The target is a protein adenylyltransferase, or possibly one domain of it; enzymes of this class transfer AMP from ATP onto proteins. The chain modelled here is given in full.

Target sequence: MEMNKNNFKFKKTEIGLIPEDWEVVKYIKVLKKLKPILEREFKVSKIGLFGSVVRNEQSQDSDIDIIVEFSEPIGLKFVELAEFLEKKLGRKVDLVSSKGISPYIKPYIEKEVIYI

The site lies on one face of this chain. A loop, Glu72 to Gly75, leads into a helix whose residues Leu76, Lys77, Phe78, Val79, Glu80 and Glu83 form the centre of the surface. Phe70 and Ser97, both in strands, and Gly100, in another helix, lie at its margins. The surface is therefore mixed: greasy side chains at Ile74, Leu76, Phe78 and Val79, acidic ones at Glu80 and Glu83, and exposed backbone in the loop.

The binder is a 64-residue minibinder made of helices.

Starting binder sequence: PLSPEEREALKQKYYRQIQRFVSHQDFPETVAAGRIFIELFPEDPVLVAEVRTYILYGEGKINL

Modelled complex:
Amino acid sequence: MEMNKNNFKFKKTEIGLIPEDWEVVKYIKVLKKLKPILEREFKVSKIGLFGSVVRNEQSQDSDIDIIVEFSEPIGLKFVELAEFLEKKLGRKVDLVSSKGISPYIKPYIEKEVIYI
Amino acid sequence: PLSPEEREALKQKYYRQIQRFVSHQDFPETVAAGRIFIELFPEDPVLVAEVRTYILYGEGKINL
Repeated sequence: MEMNKNNFKFKKTEIGLIPEDWEVVKYIKVLKKLKPILEREFKVSKIGLFGSVVRNEQSQDSDIDIIVEFSEPIGLKFVELAEFLEKKLGRKVDLVSSKGISPYIKPYIEKEVIYI
Repeated sequence: PLSPEEREALKQKYYRQIQRFVSHQDFPETVAAGRIFIELFPEDPVLVAEVRTYILYGEGKINL
């Protein structure tokens, strides 16, 4: 999937220049690896990244915005899922259910979401 | 096994998640979460009573 105008931008770090979207690529790879566990243990039918990390606007302390859809209600395991993802991604996660999103906000998320 | 402090923190974390499900009108999740909550924390009758109210409201919305 193309991200932000098909062009890489670079940022200077203490180890040299790296693509500005490098961080999102690692999150995509981790989530793809986790997908069987997410489906089996957490009933996840669909999972996507959105927000600042997808727009390449994240700061060091930005949460990772994740949208999920479930094949059936999971109740309190929603808390465990958020914590599981935080542990695997190494950063705070803002987990939202697609069925709990306001219809006024949902179209804006759908415009940028990268589904795994 | 959880310490009393860890158990209290977990209870509050779960209660807040139920409140989020309610505020987002995710009633199937509200009912599923609420039913588990009242089984896990029967020693807190005040919070259980509130969660039972959420379950009843959510069940009404689903069954319409």

Its first two helices form most of the modelled interface. In helix 1, Lys13 packs against target Val79 and forms a salt bridge with target Glu83; Tyr14 covers Leu76, Val79 and Glu80 and hydrogen-bonds to Glu80; Gln17 lies over Phe78 and Val79; Ile18 meets Leu76; Phe21 stacks against Phe78; and His24 touches Gly100. In helix 2, Pro28 contacts Pro73, Glu29 contacts Pro73 and Ile74 while hydrogen-bonding to the backbone of Ile74 and Gly75, Ala33 fits against Gly75 and Leu76, and Ile36 rests on Leu76.

Structures and binding changes alike are computed, the latter from how a structure prediction model rates each variant's interface; nothing here is measured. Each candidate is built on the best design so far, called the template, and compared with it.

It is through Tyr57Glu that the first candidate is modified, and its predicted affinity for the target rises plainly. Position 57 is in helix 3 of the binder, away from the modelled interface. Neither the original tyrosine nor the new glutamate makes a steady contact with the target, so the contacts do not explain the gain. The substitution exchanges a large aromatic side chain for a smaller, negatively charged one. Tyr57Glu is carried forward into the template.

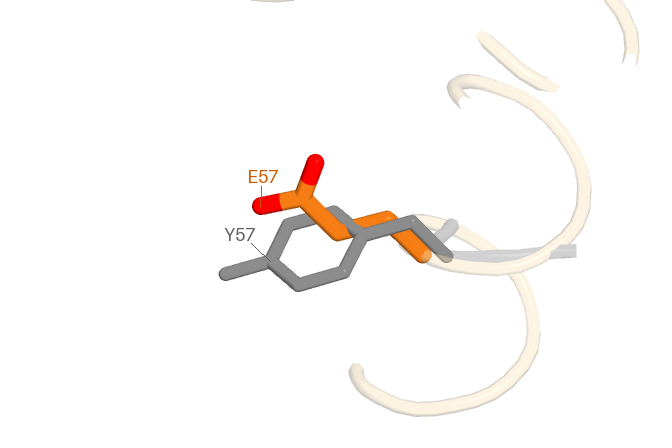
Tyr57Glu in the binder, with the old side chain in gray and the new one in orange; target residues would be blue, but none is close enough to be drawn. Throughout, dashed lines are the polar contacts of just the one model drawn; only those that persist from model to model count as bonds in the text.

Next comes the candidate Pro45Thr; relative to the template, predicted binding persists essentially unchanged. Residue 45 is also in helix 3, and neither proline nor threonine touches the target steadily. The one recorded difference is elsewhere: binder His24 no longer packs against target Gly100. Since the prediction hardly moves, that contact appears to matter little here. The template keeps Pro45.

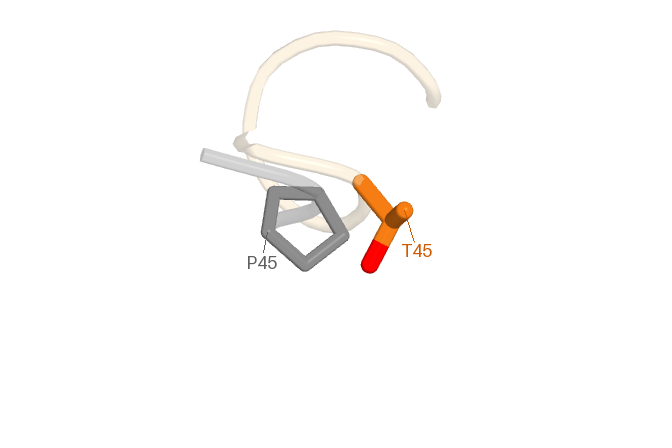
Pro45Thr in the binder, with no target residue close enough to be drawn.

With Gln17Ala in place, the binder appears, by prediction, to underperform the template by a clear margin. Gln17 sits in helix 1 and packs on target Phe78 and Val79. Alanine is much shorter and retains only a marginal contact with Val79. Binder Arg20 gains a hydrogen bond to the backbone of target Leu95, but this does not make up the difference. A likely reason is the lost side-chain bulk over Phe78 and Val79. Gln17 stays.

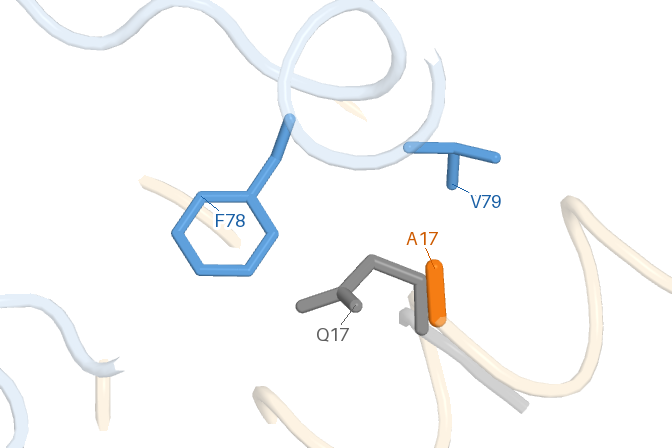
Gln17Ala in the binder, shown with target residues Phe78 and Val79.

The opposite change in size, Gln17Trp, probably impairs binding, and the predicted loss is large. The template's glutamine covers Phe78 and Val79; with tryptophan at the same place in helix 1, the model does not settle on a trustworthy placement of the binder, so no new contacts can be read. The indole is far bulkier than the glutamine side chain, and crowding is a plausible cause, though only an inference. The template is unchanged.

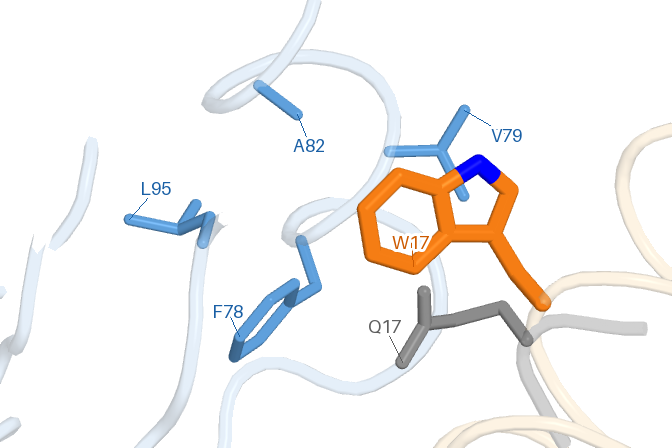
Gln17Trp in the binder, shown with target residues Phe78, Val79, Ala82 and Leu95.

Mutant: Tyr14Phe; predicted classification: strongly affinity-reducing. In the template, Tyr14 of helix 1 packs on target Leu76, Val79 and Glu80 and hydrogen-bonds to Glu80. Phenylalanine keeps the aromatic ring and lacks only the hydroxyl, yet the complex is no longer predicted with confidence. The comparison suggests that the polar contact with Glu80 matters as well as the ring's packing. Tyr14 is retained.

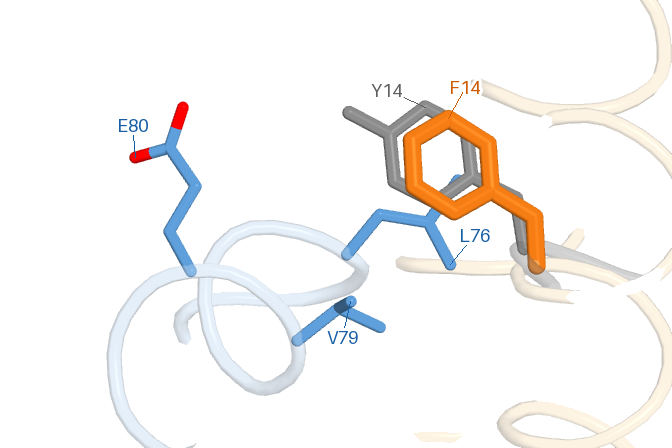
Tyr14Phe in the binder, shown with target residues Leu76, Val79 and Glu80.

In the Lys13Ala variant, the predicted bond with the target is much weaker than in the template. Lys13, near the middle of helix 1, packs on target Val79 and forms a salt bridge with target Glu83. Alanine has neither the length nor the positive charge to do this, and the model offers no dependable pose for the candidate. Losing a charge partner for Glu83 is the likeliest reason. The template keeps Lys13.

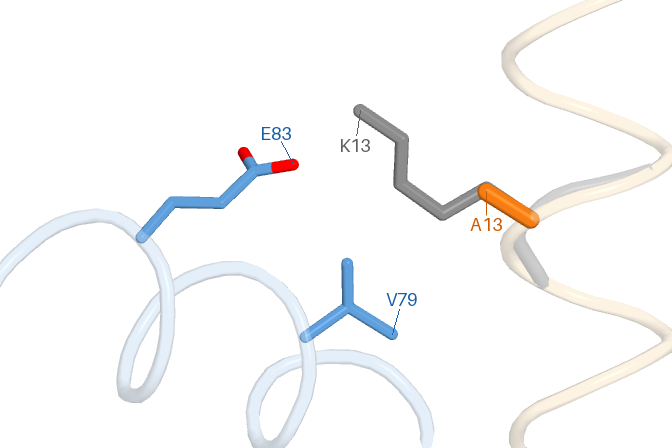
Lys13Ala in the binder, laid onto the earlier design's pose, with target residues Val79 and Glu83.

It is through Phe21Leu that the next candidate is modified, and its predicted affinity for the target falls sharply. Phe21 lies towards the end of helix 1 and packs on target Phe78. Leucine is still hydrophobic but smaller and not aromatic, and the model becomes unsure where the binder sits. One inference is that Phe78 is better matched by a flat aromatic ring than by a branched aliphatic chain. Phe21 remains in the template.

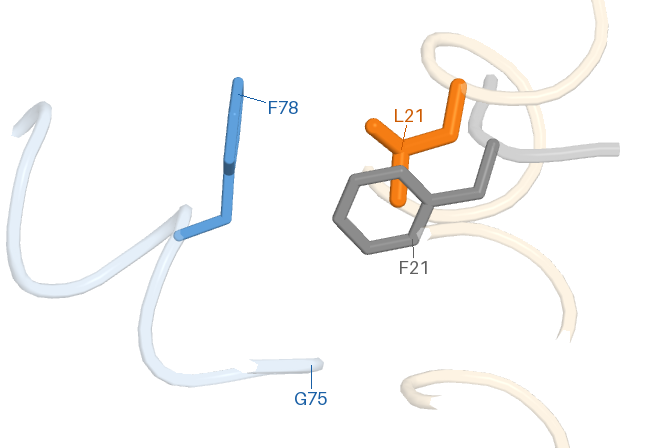
Phe21Leu in the binder, shown with target residues Gly75 and Phe78.

For the candidate Glu29Asn, set against the template, predicted binding deteriorates severely. Glu29 is in helix 2, beside the target's loop, where it packs on Pro73 and Ile74 and hydrogen-bonds to the backbone of Ile74 and Gly75. Asparagine is polar too, but shorter and uncharged, and no reliable arrangement of the complex emerges. The shorter reach, the missing charge or both may be responsible; this candidate cannot separate them. The template keeps Glu29.

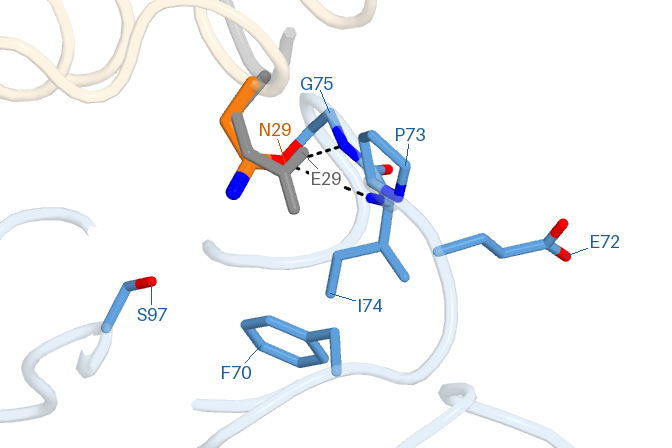
Glu29Asn in the binder, shown with target residues Phe70, Glu72, Pro73, Ile74, Gly75 and Ser97.

With Ala33Met in place, the binder appears, by prediction, to underperform the template heavily. Ala33 is in helix 2 and fits against target Gly75 and Leu76. Methionine adds a long, flexible hydrophobic side chain where there was a single methyl group, and confidence in the modelled complex is lost. The extra bulk probably does not fit between the helix and this part of the target. Ala33 stays.

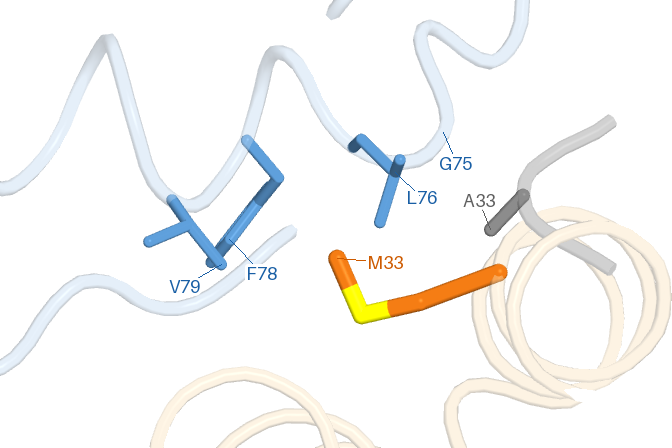
Ala33Met in the binder, shown with target residues Gly75, Leu76, Phe78 and Val79.

Gln17Glu probably impairs binding, again by a large predicted margin. The substitution returns to helix 1 and the residue over target Phe78 and Val79. Glutamate is almost the same size as glutamine, so the main difference is the negative charge. The model gives no pose firm enough to interpret. A charge placed against two hydrophobic side chains, with acidic residues Glu80 and Glu83 on the same target helix, is a reasonable explanation. The template retains Gln17.

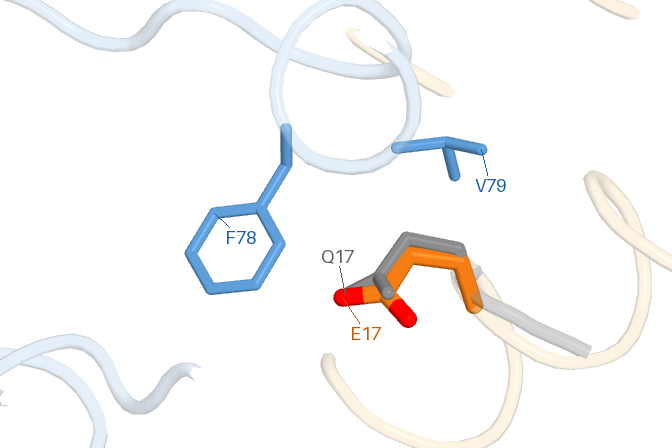
Gln17Glu in the binder, shown with target residues Phe78 and Val79.

Mutant: Phe21Lys; predicted classification: strongly affinity-reducing. The template's Phe21 packs on target Phe78 from helix 1. Lysine replaces the ring with a flexible chain ending in a positive charge, and the predicted complex loses its definition. The charged end is a poor substitute for a hydrophobic aromatic face, which probably accounts for the fall. Phe21 is kept.

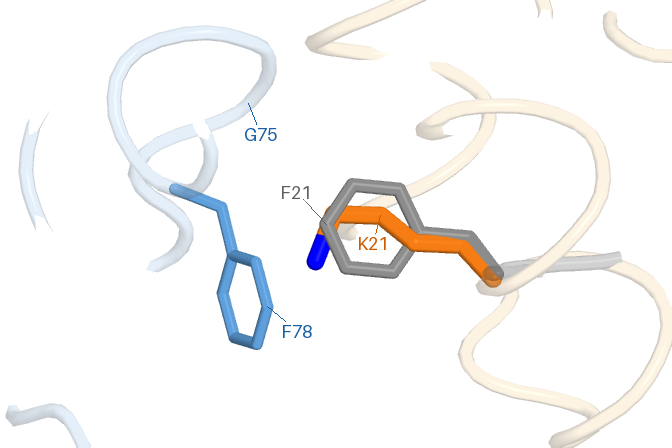
Phe21Lys in the binder, laid onto the earlier design's pose, with target residues Gly75 and Phe78.

In the Glu29Phe variant, the predicted bond with the target is far weaker than in the template. At this helix 2 position, glutamate combines packing on Pro73 and Ile74 with hydrogen bonds to the backbone of Ile74 and Gly75. Phenylalanine could offer hydrophobic surface, but its side chain cannot form those hydrogen bonds, and the model does not commit to a binding arrangement. Bulk alone evidently does not replace the polar role. Glu29 stays in the template.

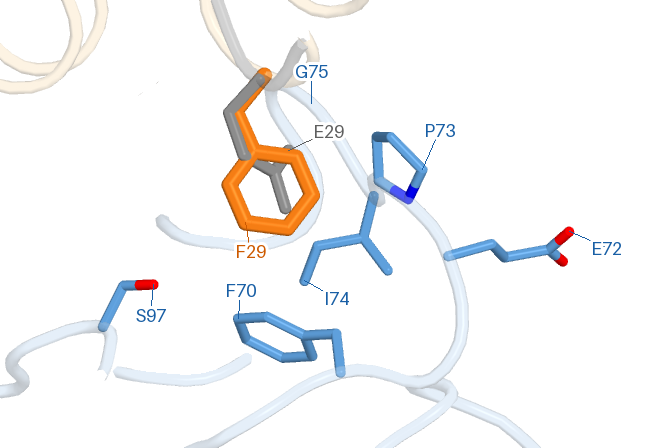
Glu29Phe in the binder, laid onto the earlier design's pose, with target residues Phe70, Glu72, Pro73, Ile74, Gly75 and Ser97.

It is through Glu29His that the following candidate is modified, and its predicted affinity for the target falls steeply. Histidine can hydrogen-bond, unlike phenylalanine, but it carries a ring in place of glutamate's acidic chain. The glutamate contacts with Pro73, Ile74 and the backbone of Gly75 cannot be traced in the new model, whose placement is uncertain. Polarity by itself thus seems insufficient at position 29; the acidic group is probably part of what the loop favours. The template is unaltered.

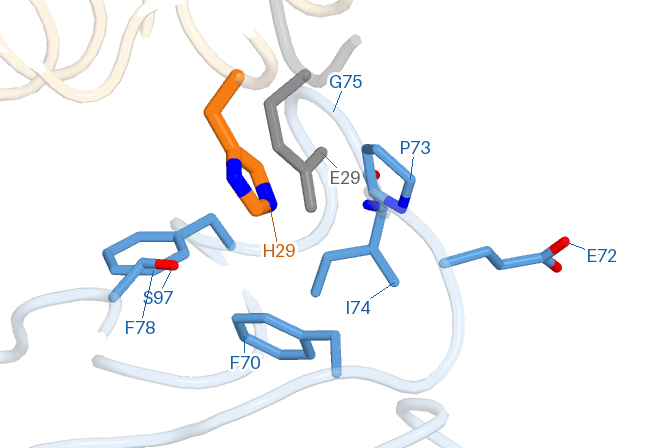
Glu29His in the binder, shown with target residues Phe70, Glu72, Pro73, Ile74, Gly75, Phe78 and Ser97.

Turning to Phe21Ile, relative to the template, predicted binding deteriorates greatly. Isoleucine, like leucine, is hydrophobic but smaller than phenylalanine and without a ring. The template's packing on target Phe78 is not replaced by anything the model places with confidence. The result agrees with the inference that hydrophobicity alone is not enough here and that the aromatic ring matters. Phe21 remains.

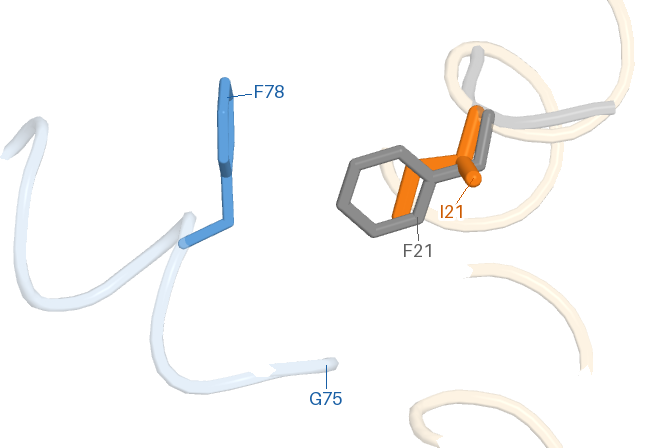
Phe21Ile in the binder, laid onto the earlier design's pose, with target residues Gly75 and Phe78.

With Gln17Arg in place, the binder appears, by prediction, to underperform the template by a wide margin. Arginine is longer than glutamine and positively charged. Although the target helix carries acidic residues, the model finds no convincing pose that would show arginine using them. Over Phe78 and Val79, the added length and charge are probably both unwelcome, but their effects are not separated. The template keeps its neutral glutamine.

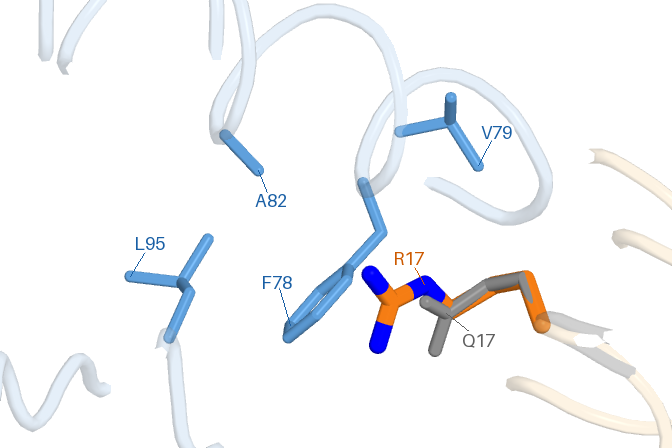
Gln17Arg in the binder, laid onto the earlier design's pose, with target residues Phe78, Val79, Ala82 and Leu95.

Ile36Gln probably improves binding, and the predicted gain is large. Residue 36 is in helix 2, where isoleucine packs on target Leu76 and does nothing more. Glutamine still packs on Leu76, and its side chain also hydrogen-bonds to the backbone of target Ile74 and Leu76. The likely reason for the gain is that a polar side chain can satisfy exposed backbone while preserving the existing contact. Ile36Gln is carried forward, so the template now holds both Tyr57Glu and Ile36Gln.

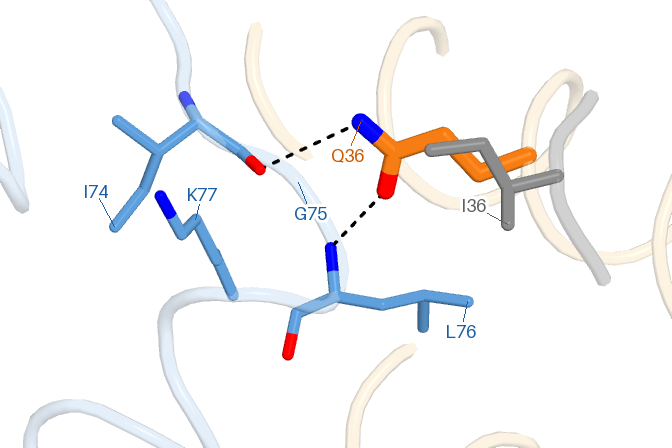
Ile36Gln in the binder, shown with target residues Ile74, Gly75, Leu76 and Lys77.

Mutant: Tyr14Met; predicted classification: strongly affinity-reducing. Here the model does show contacts. Tyr14 in the template packs on target Leu76, Val79 and Glu80 and hydrogen-bonds to Glu80; methionine keeps only the packing on Leu76. It has neither a ring nor a hydroxyl, so the loss of both the wider coverage and the polar contact is the probable cause. Tyr14 stays.

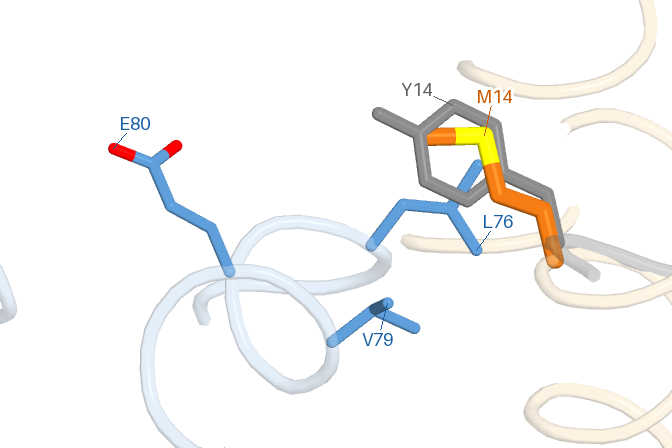
Tyr14Met in the binder, shown with target residues Leu76, Val79 and Glu80.

In the Gln17Trp variant, now tested on the template with Gln36, the predicted bond with the target is plainly weaker than in the template. This time the tryptophan is placed, packing on target Phe78, Val79 and Ala82. Binder Arg20 gains a salt bridge with target Asp94 and a hydrogen bond to the backbone of Leu95, and binder Asp26 packs on Lys99, while Tyr14 loses its packing on Glu80. The list of contacts grows, yet the prediction worsens, so contacts alone do not explain the result. Gln17 is retained.

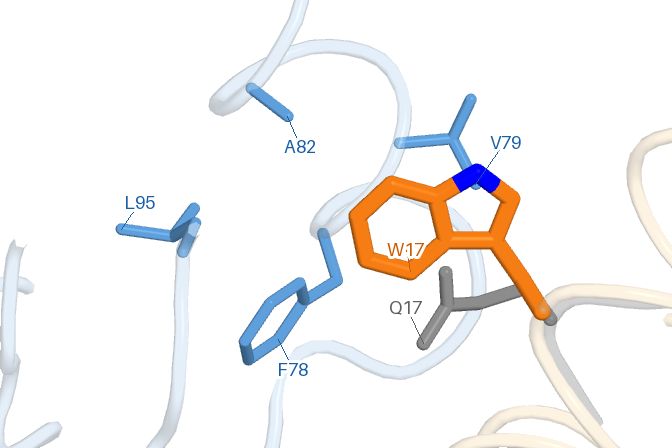
Gln17Trp in the binder on the updated template, shown with target residues Phe78, Val79, Ala82 and Leu95.

It is through Asp26Ser that this candidate is modified, and its predicted affinity for the target falls drastically. Asp26 is in the loop between helices 1 and 2, where it hydrogen-bonds to target Ser97 and packs on Gly100. Serine is shorter and uncharged; it loses the hydrogen bond and only grazes Gly100. Binder Glu29 also loses its packing on Pro73 and its hydrogen bonds to the backbone of Ile74 and Gly75. The shorter side chain probably loosens this end of the interface, though the two sets of losses cannot be weighed separately. The template keeps Asp26.

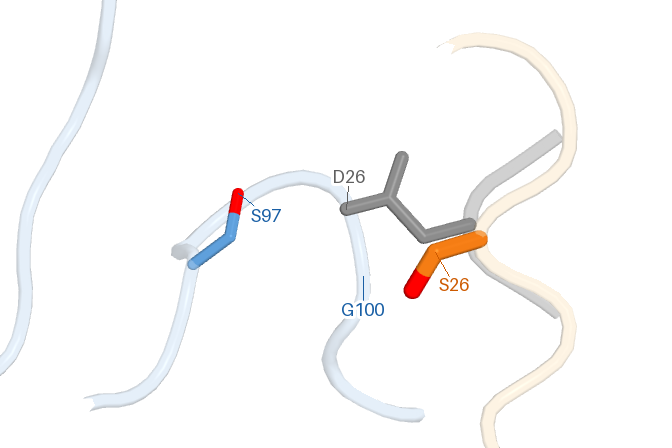
Asp26Ser in the binder, shown with target residues Ser97 and Gly100.

The best design overall is therefore the one carrying Tyr57Glu and Ile36Gln, predicted to bind far better than the starting binder.

Final binder sequence: PLSPEEREALKQKYYRQIQRFVSHQDFPETVAAGRQFIELFPEDPVLVAEVRTYILEGEGKINL

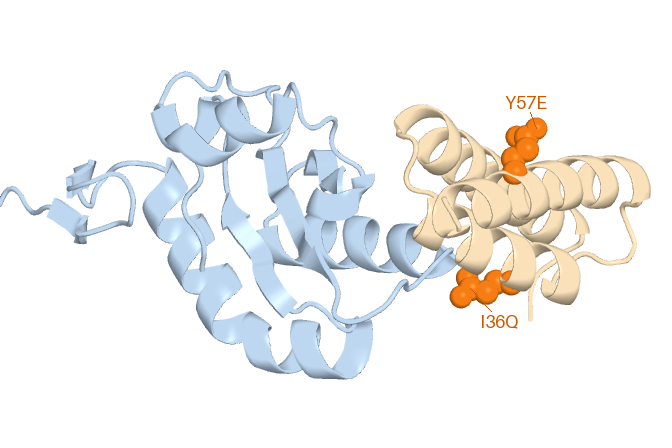
The whole final complex, with the target in pale blue, the binder in pale orange, and the side chains that differ from the start shown as orange spheres.

Taken together, the predictions favor a binder that matches this target's mixed surface residue by residue. On helix 1, position 13 calls for a long, positively charged side chain facing Glu83; alanine is the only alternative tried. Position 14 favors tyrosine, whose ring covers Leu76 and Val79 and whose hydroxyl appears important near Glu80, since neither phenylalanine nor methionine suffices. Position 17, over Phe78 and Val79, favors a neutral side chain of middling size: alanine, tryptophan, glutamate and arginine are all predicted to be worse. Position 21 favors phenylalanine against Phe78, and the aliphatic and charged replacements tried there should be avoided.

At the loop from Pro73 to Leu76, the predictions favor side chains that reach exposed backbone. Glutamate at position 29 does this, and asparagine, phenylalanine and histidine do not stand in for it. Glutamine at position 36 adds hydrogen bonds while still packing on Leu76, which makes it the clearest gain with a contact-based explanation. Between them, position 33 favors a small residue, methionine being too much. In the connecting loop, aspartate at position 26 suits Ser97 and Gly100 better than serine does.

Away from the interface, glutamate at position 57 is predicted to help for reasons the contacts do not reveal, and threonine at position 45 makes little difference. The broader lesson is to avoid trading a specific polar contact for plain bulk or grease, and to avoid judging a substitution by its number of contacts alone. Ile18 and Pro28 also contact the target, at Leu76 and Pro73, but no substitution tests them, so their importance remains open.